Side-chain recognition between a minibinder and a CBM6 domain-containing protein

The target was a bacterial CBM6 domain-containing protein, or possibly one domain of it. Its binding site lay mainly on β-strands that presented aromatic, methionine and branched aliphatic side chains alongside polar groups.

Target sequence: MPILSDFVVIQGDVNRRVGDGAILWEKNFPTGGHNGQYGILMLMIKGLTVAQKDVDVKINNKSVGKIFRYEGANANHWFTQIINIGPNILKNNGTNELQIEAVDYVGGGSDHFDDFYLRDVVCFFSQST

Starting binder, a helical design of 64 residues: DEEIMEEIEKQAKEAVEKVGEGEDGLSLKERRKLLLELLLSQAKNDKNPKELFQVIDFLKGEDQ

Here is the predicted structure of the unmutated complex.
Amino acid sequence: MPILSDFVVIQGDVNRRVGDGAILWEKNFPTGGHNGQYGILMLMIKGLTVAQKDVDVKINNKSVGKIFRYEGANANHWFTQIINIGPNILKNNGTNELQIEAVDYVGGGSDHFDDFYLRDVVCFFSQST
Amino acid sequence: DEEIMEEIEKQAKEAVEKVGEGEDGLSLKERRKLLLELLLSQAKNDKNPKELFQVIDFLKGEDQ
Repeated sequence: MPILSDFVVIQGDVNRRVGDGAILWEKNFPTGGHNGQYGILMLMIKGLTVAQKDVDVKINNKSVGKIFRYEGANANHWFTQIINIGPNILKNNGTNELQIEAVDYVGGGSDHFDDFYLRDVVCFFSQST
Repeated sequence: DEEIMEEIEKQAKEAVEKVGEGEDGLSLKERRKLLLELLLSQAKNDKNPKELFQVIDFLKGEDQ
């Protein structure tokens, strides 16, 4: 039985900031014909450099992985990050919710978030034929 | 670096042919073009573009 894949663009090439004043970034996205197995969340990240910890990523209120901090001289570079989505996270047919929440920066205390940008957020998922 | 990008483009072109029609109203040709452009843009901006092979392999069904 052949396995097919599909994808959904959650956020196009318009930059979205997550951080001070925009702590929680949420987006709904549909899946259809998903077989309940694995998926991949792909996103481009810029500027996540001084957060106290890696940024948790949730789909349907379940933690699916983390966006890793990049400690480097070029905070202005975009990096693709890939998160494997485990089984029984994505709905087979329905609307999913992606949640990404900013993290405090090192030495800033509470309510001082490390600002970062994201774009080109895409979910890939397997389908039954 | 240049060698890696050439291989990504080659395999991405193969992988997008495994994607069928979605629910977004785009034609099959438009969807495959959108996905290819997205993968190549990601690879060009990524400091470690080898990670894109993970997505490519998933699309081809090689991780199943």

At the outset, the binder's second helix lay against target F7, M42, M44, V122 and F124 and formed a salt bridge with target D6. The following loop met target F79 and T80, and the third helix covered a patch around target I40, I82 and F124.

Nothing was measured in a laboratory: the structures were predicted, and each effect was judged by computation. Each mutant was made from, and compared with, the working design, meaning the best design up to that point. All mutations were in the binder.

1. L38I, in the second helix, was predicted to be beneficial. The leucine had rested against target V122, whereas the isoleucine only grazed target F7, V9, M42 and V122. Elsewhere, binder N48 gained contact with target F79. These light contacts did not clearly explain the improvement. L38I was carried forward.

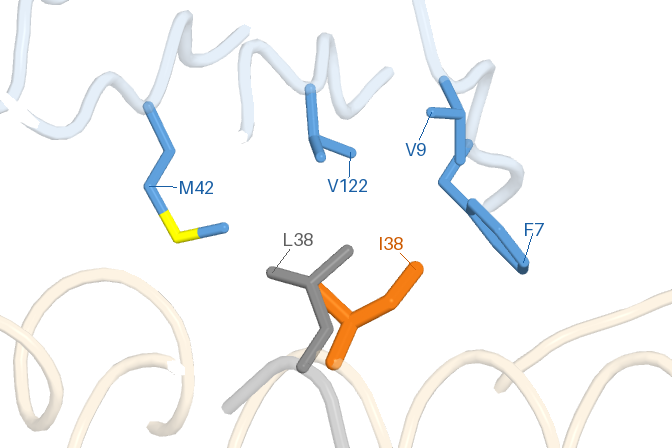
L38I beside target F7, V9, M42 and V122, with the old side chain in gray, the new one in orange and target residues in blue. Only one of the repeated predictions is pictured each time, with dashes for its possible hydrogen bonds; the discussion ignores those that don't recur across predictions.

2. L35A, a turn earlier in the same helix, gave a better predicted binder. Leucine had reached target F7 and F124, while alanine kept only F7. Binder I38 now settled against F7, binder K18 met target L4 and binder V55 met target I40, although binder R31 lost its hydrogen bond to the F7 backbone. A small side chain may have let neighboring residues seat more closely. L35A joined the working design.

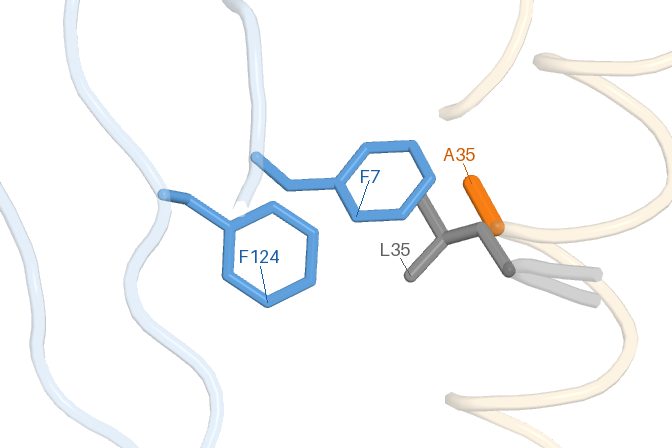
L35A with target F7 and F124.

3. N45E, at the end of the second helix, was expected to hurt greatly. The asparagine had only brushed target M44, W78 and R119. The mutant could not be placed reliably on the target, so its contacts were unknown. A negative charge may have been poorly suited to the largely nonpolar surroundings, despite the nearby arginine.

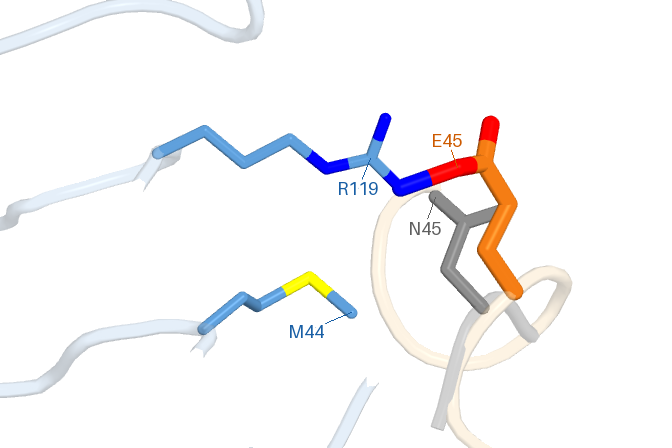
N45E with target M44 and R119.

4. E51V, in the third helix, was predicted to be strongly deleterious. The glutamate had made only glancing contact with target T80 and I82, which did little to explain why the mutant lacked a dependable binding geometry. Valine is a poorer helix former than glutamate, so the cost may have arisen within the binder.

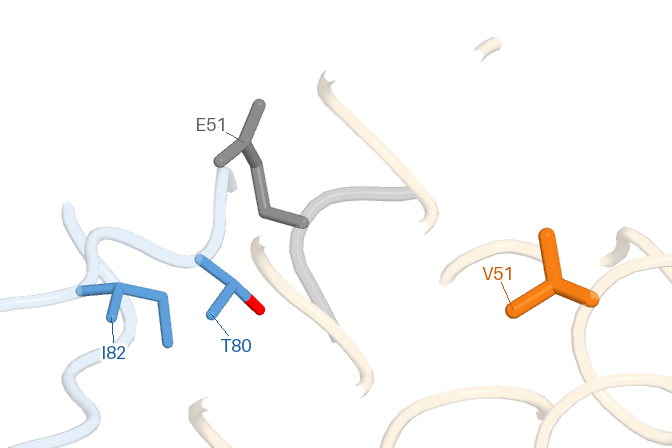
E51V, laid onto the earlier design's pose, near target T80 and I82.

5. E21N, in the loop after the first helix, made a far poorer predicted binder. Binder E21 had hydrogen-bonded to target Q127 through its backbone, and the mutant's position on the target was uncertain. Because asparagine has the same backbone groups, the loss may have reflected altered charge or loop conformation.

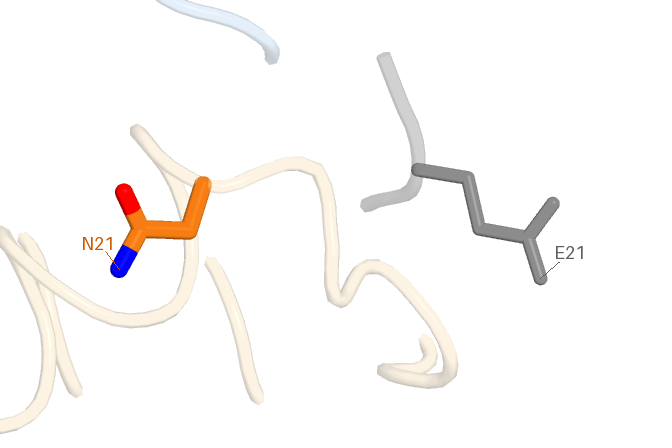
E21N, laid onto the earlier design's pose, with no target residue close enough to be drawn.

6. I38Y was predicted to be very harmful. The isoleucine had lain against target F7 from the middle of the second helix, and with tyrosine no trustworthy arrangement of the complex emerged. Leucine and isoleucine had both been accommodated here, suggesting a space suited to an aliphatic group but too tight for a ring with a polar hydroxyl.

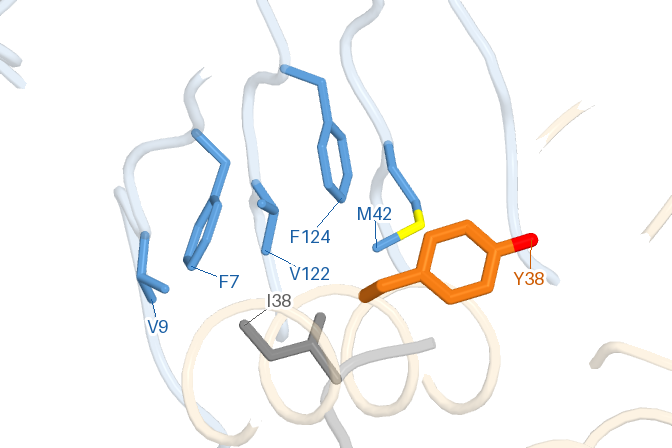
I38Y, laid onto the earlier design's pose, among target F7, V9, M42, V122 and F124.

7. G20Q, in the first loop, was expected to hurt substantially. The main-chain hydrogen bond with target S5 survived, and the glutamine added contact with target L4. Binder R31 regained its bond to the target F7 backbone and binder F58 reached target S126, but binder E21 lost its bond to target Q127. Glycine may have allowed a loop shape that mattered more than the added contacts.

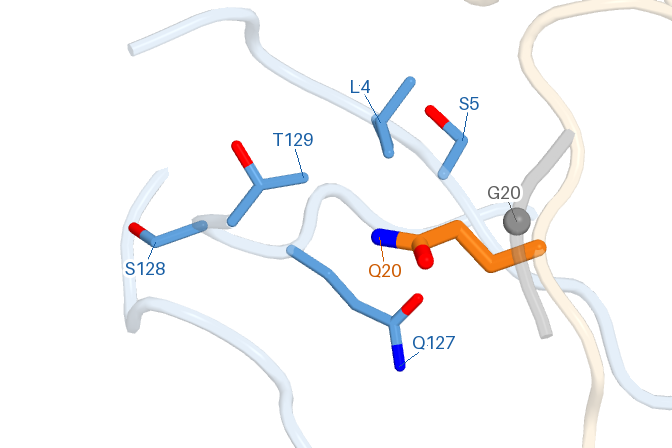
G20Q with target L4, S5, Q127, S128 and T129.

8. A35M, in the second helix, yielded a much poorer predicted binder. Methionine kept the alanine's contact with target F7 and extended to target F124, as the original leucine had. However, binder K18, L39 and V55 lost their contacts with target L4, M42 and I40, respectively. With both larger residues faring worse than alanine, bulk here appeared to hold other parts of the binder off the surface.

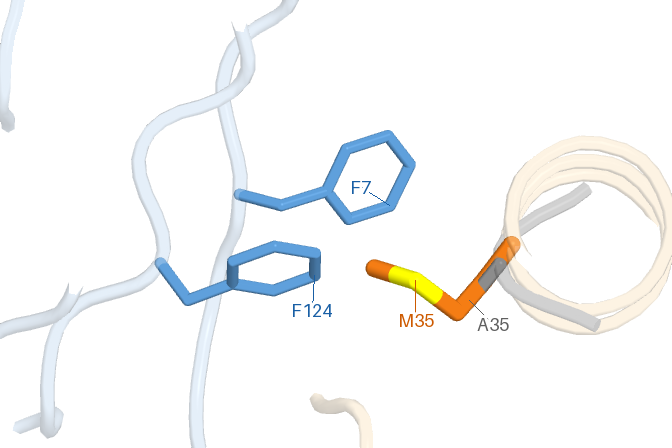
A35M with target F7 and F124.

9. R31K/Q54E, altering the second and third helices together, was predicted to be highly deleterious. Binder R31 had formed a salt bridge with target D6 and leaned on target F7, while binder Q54 had rested on target I82. The mutant complex was too uncertain for its contacts to be read, and the loss could not be assigned to either mutation alone.

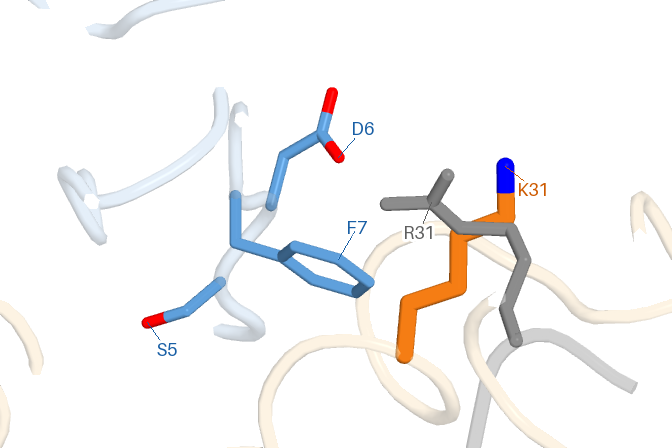
R31K, laid onto the earlier design's pose, beside target S5, D6 and F7.

10. Q54I/V55L, at adjacent positions of the third helix, was expected to hurt severely. Both positions kept their partners: target I82 for binder residue 54, and target I40, M42 and F124 for binder residue 55. Farther away, binder K18 lost contact with target L4. The contacts did not account for so large an effect, and the two mutations were not tested separately.

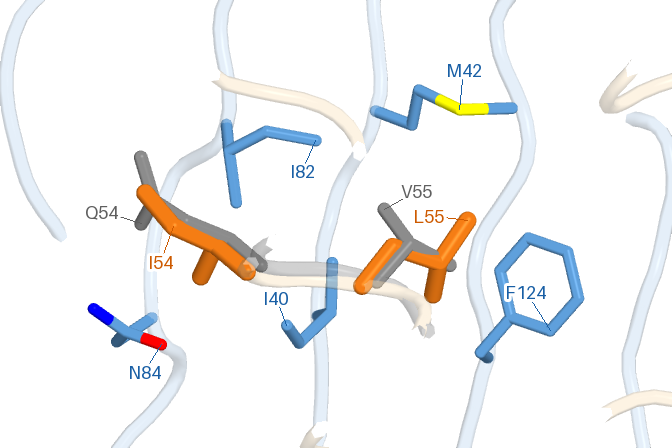
Q54I/V55L with target I40, M42, I82, N84 and F124.

11. R31K/D46S, in the second helix and the loop after it, was predicted to be helpful. Lysine preserved the salt bridge with target D6 and the contact with target F7, and added a hydrogen bond to the F7 backbone. Serine retained the aspartate's hydrogen bonds to target T80, but nestled against target M44 instead of F79 and T80. Binder N48 gained a bond to the T80 backbone and binder E23 met target G32, although binder D24 came near the like-charged target D6. The added hydrogen bonds may have contributed, but neither mutation could be credited alone. The result did cast suspicion on Q54E in mutant 9, which had shared R31K. Both R31K and D46S entered the working design.

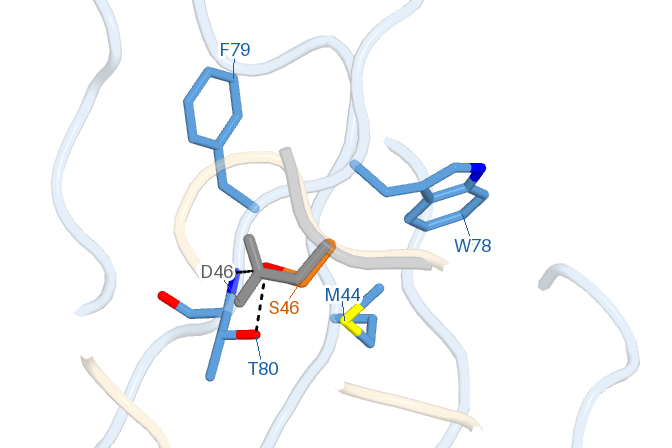
D46S with target M44, W78, F79 and T80.

12. E21D/F58I, in the first loop and third helix, produced a far poorer predicted binder. The backbone bond from binder residue 21 to target Q127 gave way to marginal contact. Phenylalanine had spread across target Y38, G39, I40, F124 and F125, whereas isoleucine reached only target L4 and I40. Binder K18 also lost its main-chain bond with target S5, and gains such as binder I38 meeting target V122 did not compensate. Lost aromatic coverage and a disturbed loop were both plausible causes.

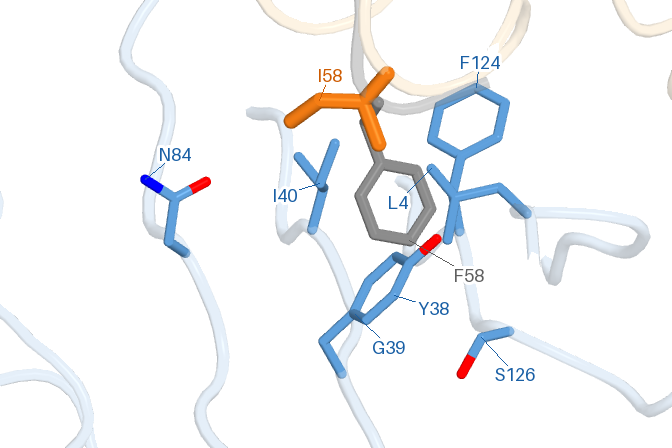
F58I with target L4, Y38, G39, I40, N84, F124 and S126.

13. N45H, at the end of the second helix, was predicted to be harmful. Histidine pressed against target M44 and W78, which asparagine had merely skimmed, and formed a main-chain hydrogen bond with target T80. Binder Q42 also engaged T80 more fully. However, binder S46 lost its bond to the T80 backbone, binder E21 its bond to target Q127, and binder E23 its contact with target G32. A closer local fit seemed to come at the expense of both loops.

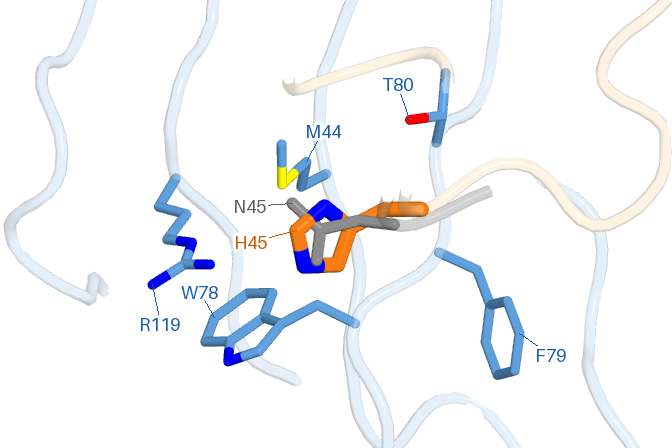
N45H, with the old binder laid onto the new pose, near target M44, W78, F79, T80 and R119.

14. K47M, in the second loop, was expected to hurt a great deal. Lysine had lain along target H77 and F79, its backbone bonded to that of target W78. Methionine sat against target M42 and T80 instead. Despite some new contacts from the helices, binder S46 lost its hydrogen bonds to T80 and binder N48 left F79. The hydrophobic side chain may have drawn the loop out of its bonded arrangement.

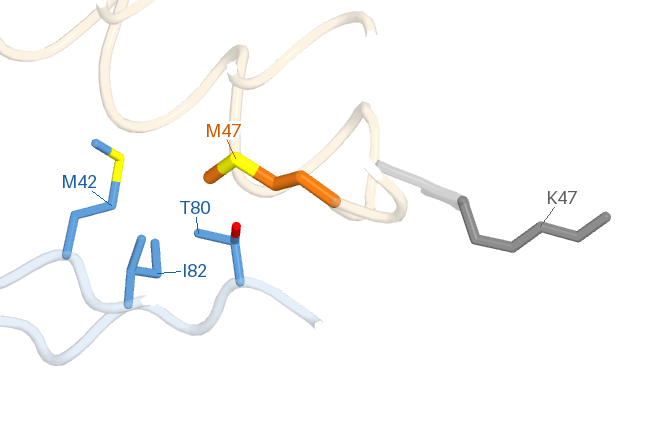
K47M, with the old binder laid onto the new pose, near target M42, T80 and I82.

15. Q54T, in the third helix, was predicted to be neutral. Threonine touched target I82 as glutamine had, while binder L52 lost contact with target M42. A shorter, uncharged polar residue apparently sufficed here. The working design kept Q54.

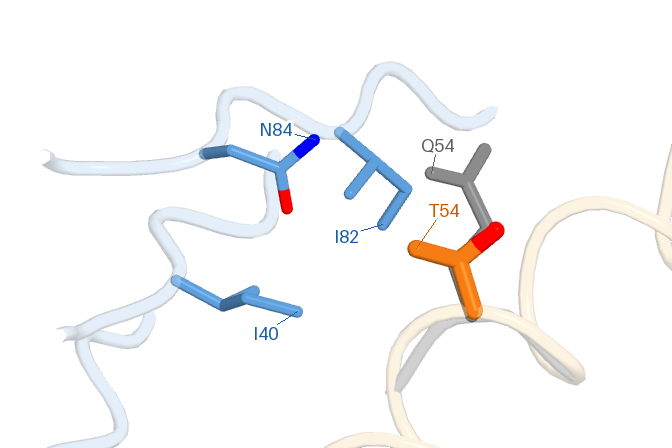
Q54T with target I40, I82 and N84.

16. Q42F, in the second helix, was expected neither to help nor to hurt appreciably. Glutamine had contacted target M42 and M44 and hydrogen-bonded to target T80. Phenylalanine gave up that bond but covered target M42, L43, M44, T80 and D120. Nearby, binder S46 gained contact with target F79 and T80 while losing its bond to the T80 backbone. Broader packing may have roughly offset the lost hydrogen bonds, and Q42 was retained.

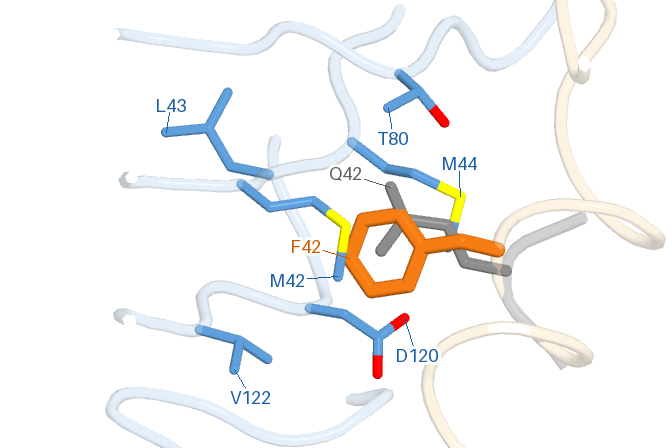
Q42F with target M42, L43, M44, T80, D120 and V122.

The best design overall was mutant 11, which carried R31K/L35A/I38/D46S, with I38 coming from the earlier L38I. It was a far better predicted binder than the starting design, and its interface was modelled with confidence.

Final sequence: DEEIMEEIEKQAKEAVEKVGEGEDGLSLKEKRKLALEILLSQAKNSKNPKELFQVIDFLKGEDQ

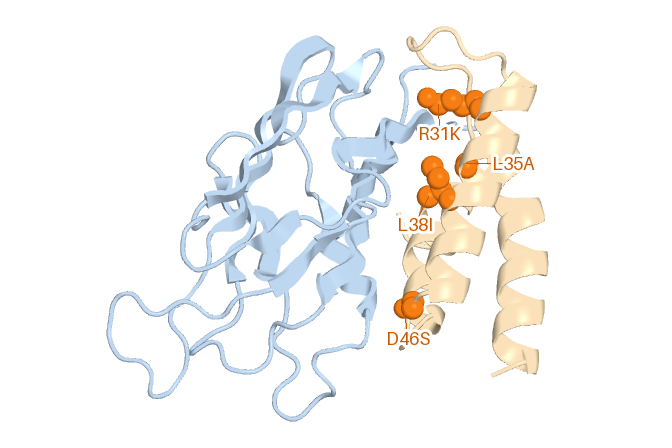
The final complex, with the target in pale blue, the binder in pale orange and the side chains that differ from the start as orange spheres.

The predictions favored a closely fitted nonpolar center. Around target F7, this meant a small residue at binder position 35 and a branched aliphatic one at 38, preferably isoleucine, supported by binder V19 and L34. A positive side chain at binder 31 paired with target D6. Binder L39, L52, V55, F58 and L59 covered the patch formed by target I40, M42 and F124, with the aromatic F58 spreading most widely, although none of these was varied alone. Binder position 42 accepted glutamine or phenylalanine, and 54 accepted glutamine or threonine.

Around that center, the predictions favored hydrogen-bonded loops: binder G20 and E21 at target S5 and Q127, and binder S46, K47 and N48 along target H77 to T80. They argued against bulk at binder 35, tyrosine at 38, glutamate or histidine in place of N45, methionine at 47, valine at 51, and the replacements tried for G20 and E21. Extra contact from a larger side chain was not enough to improve predicted binding when contacts elsewhere were lost.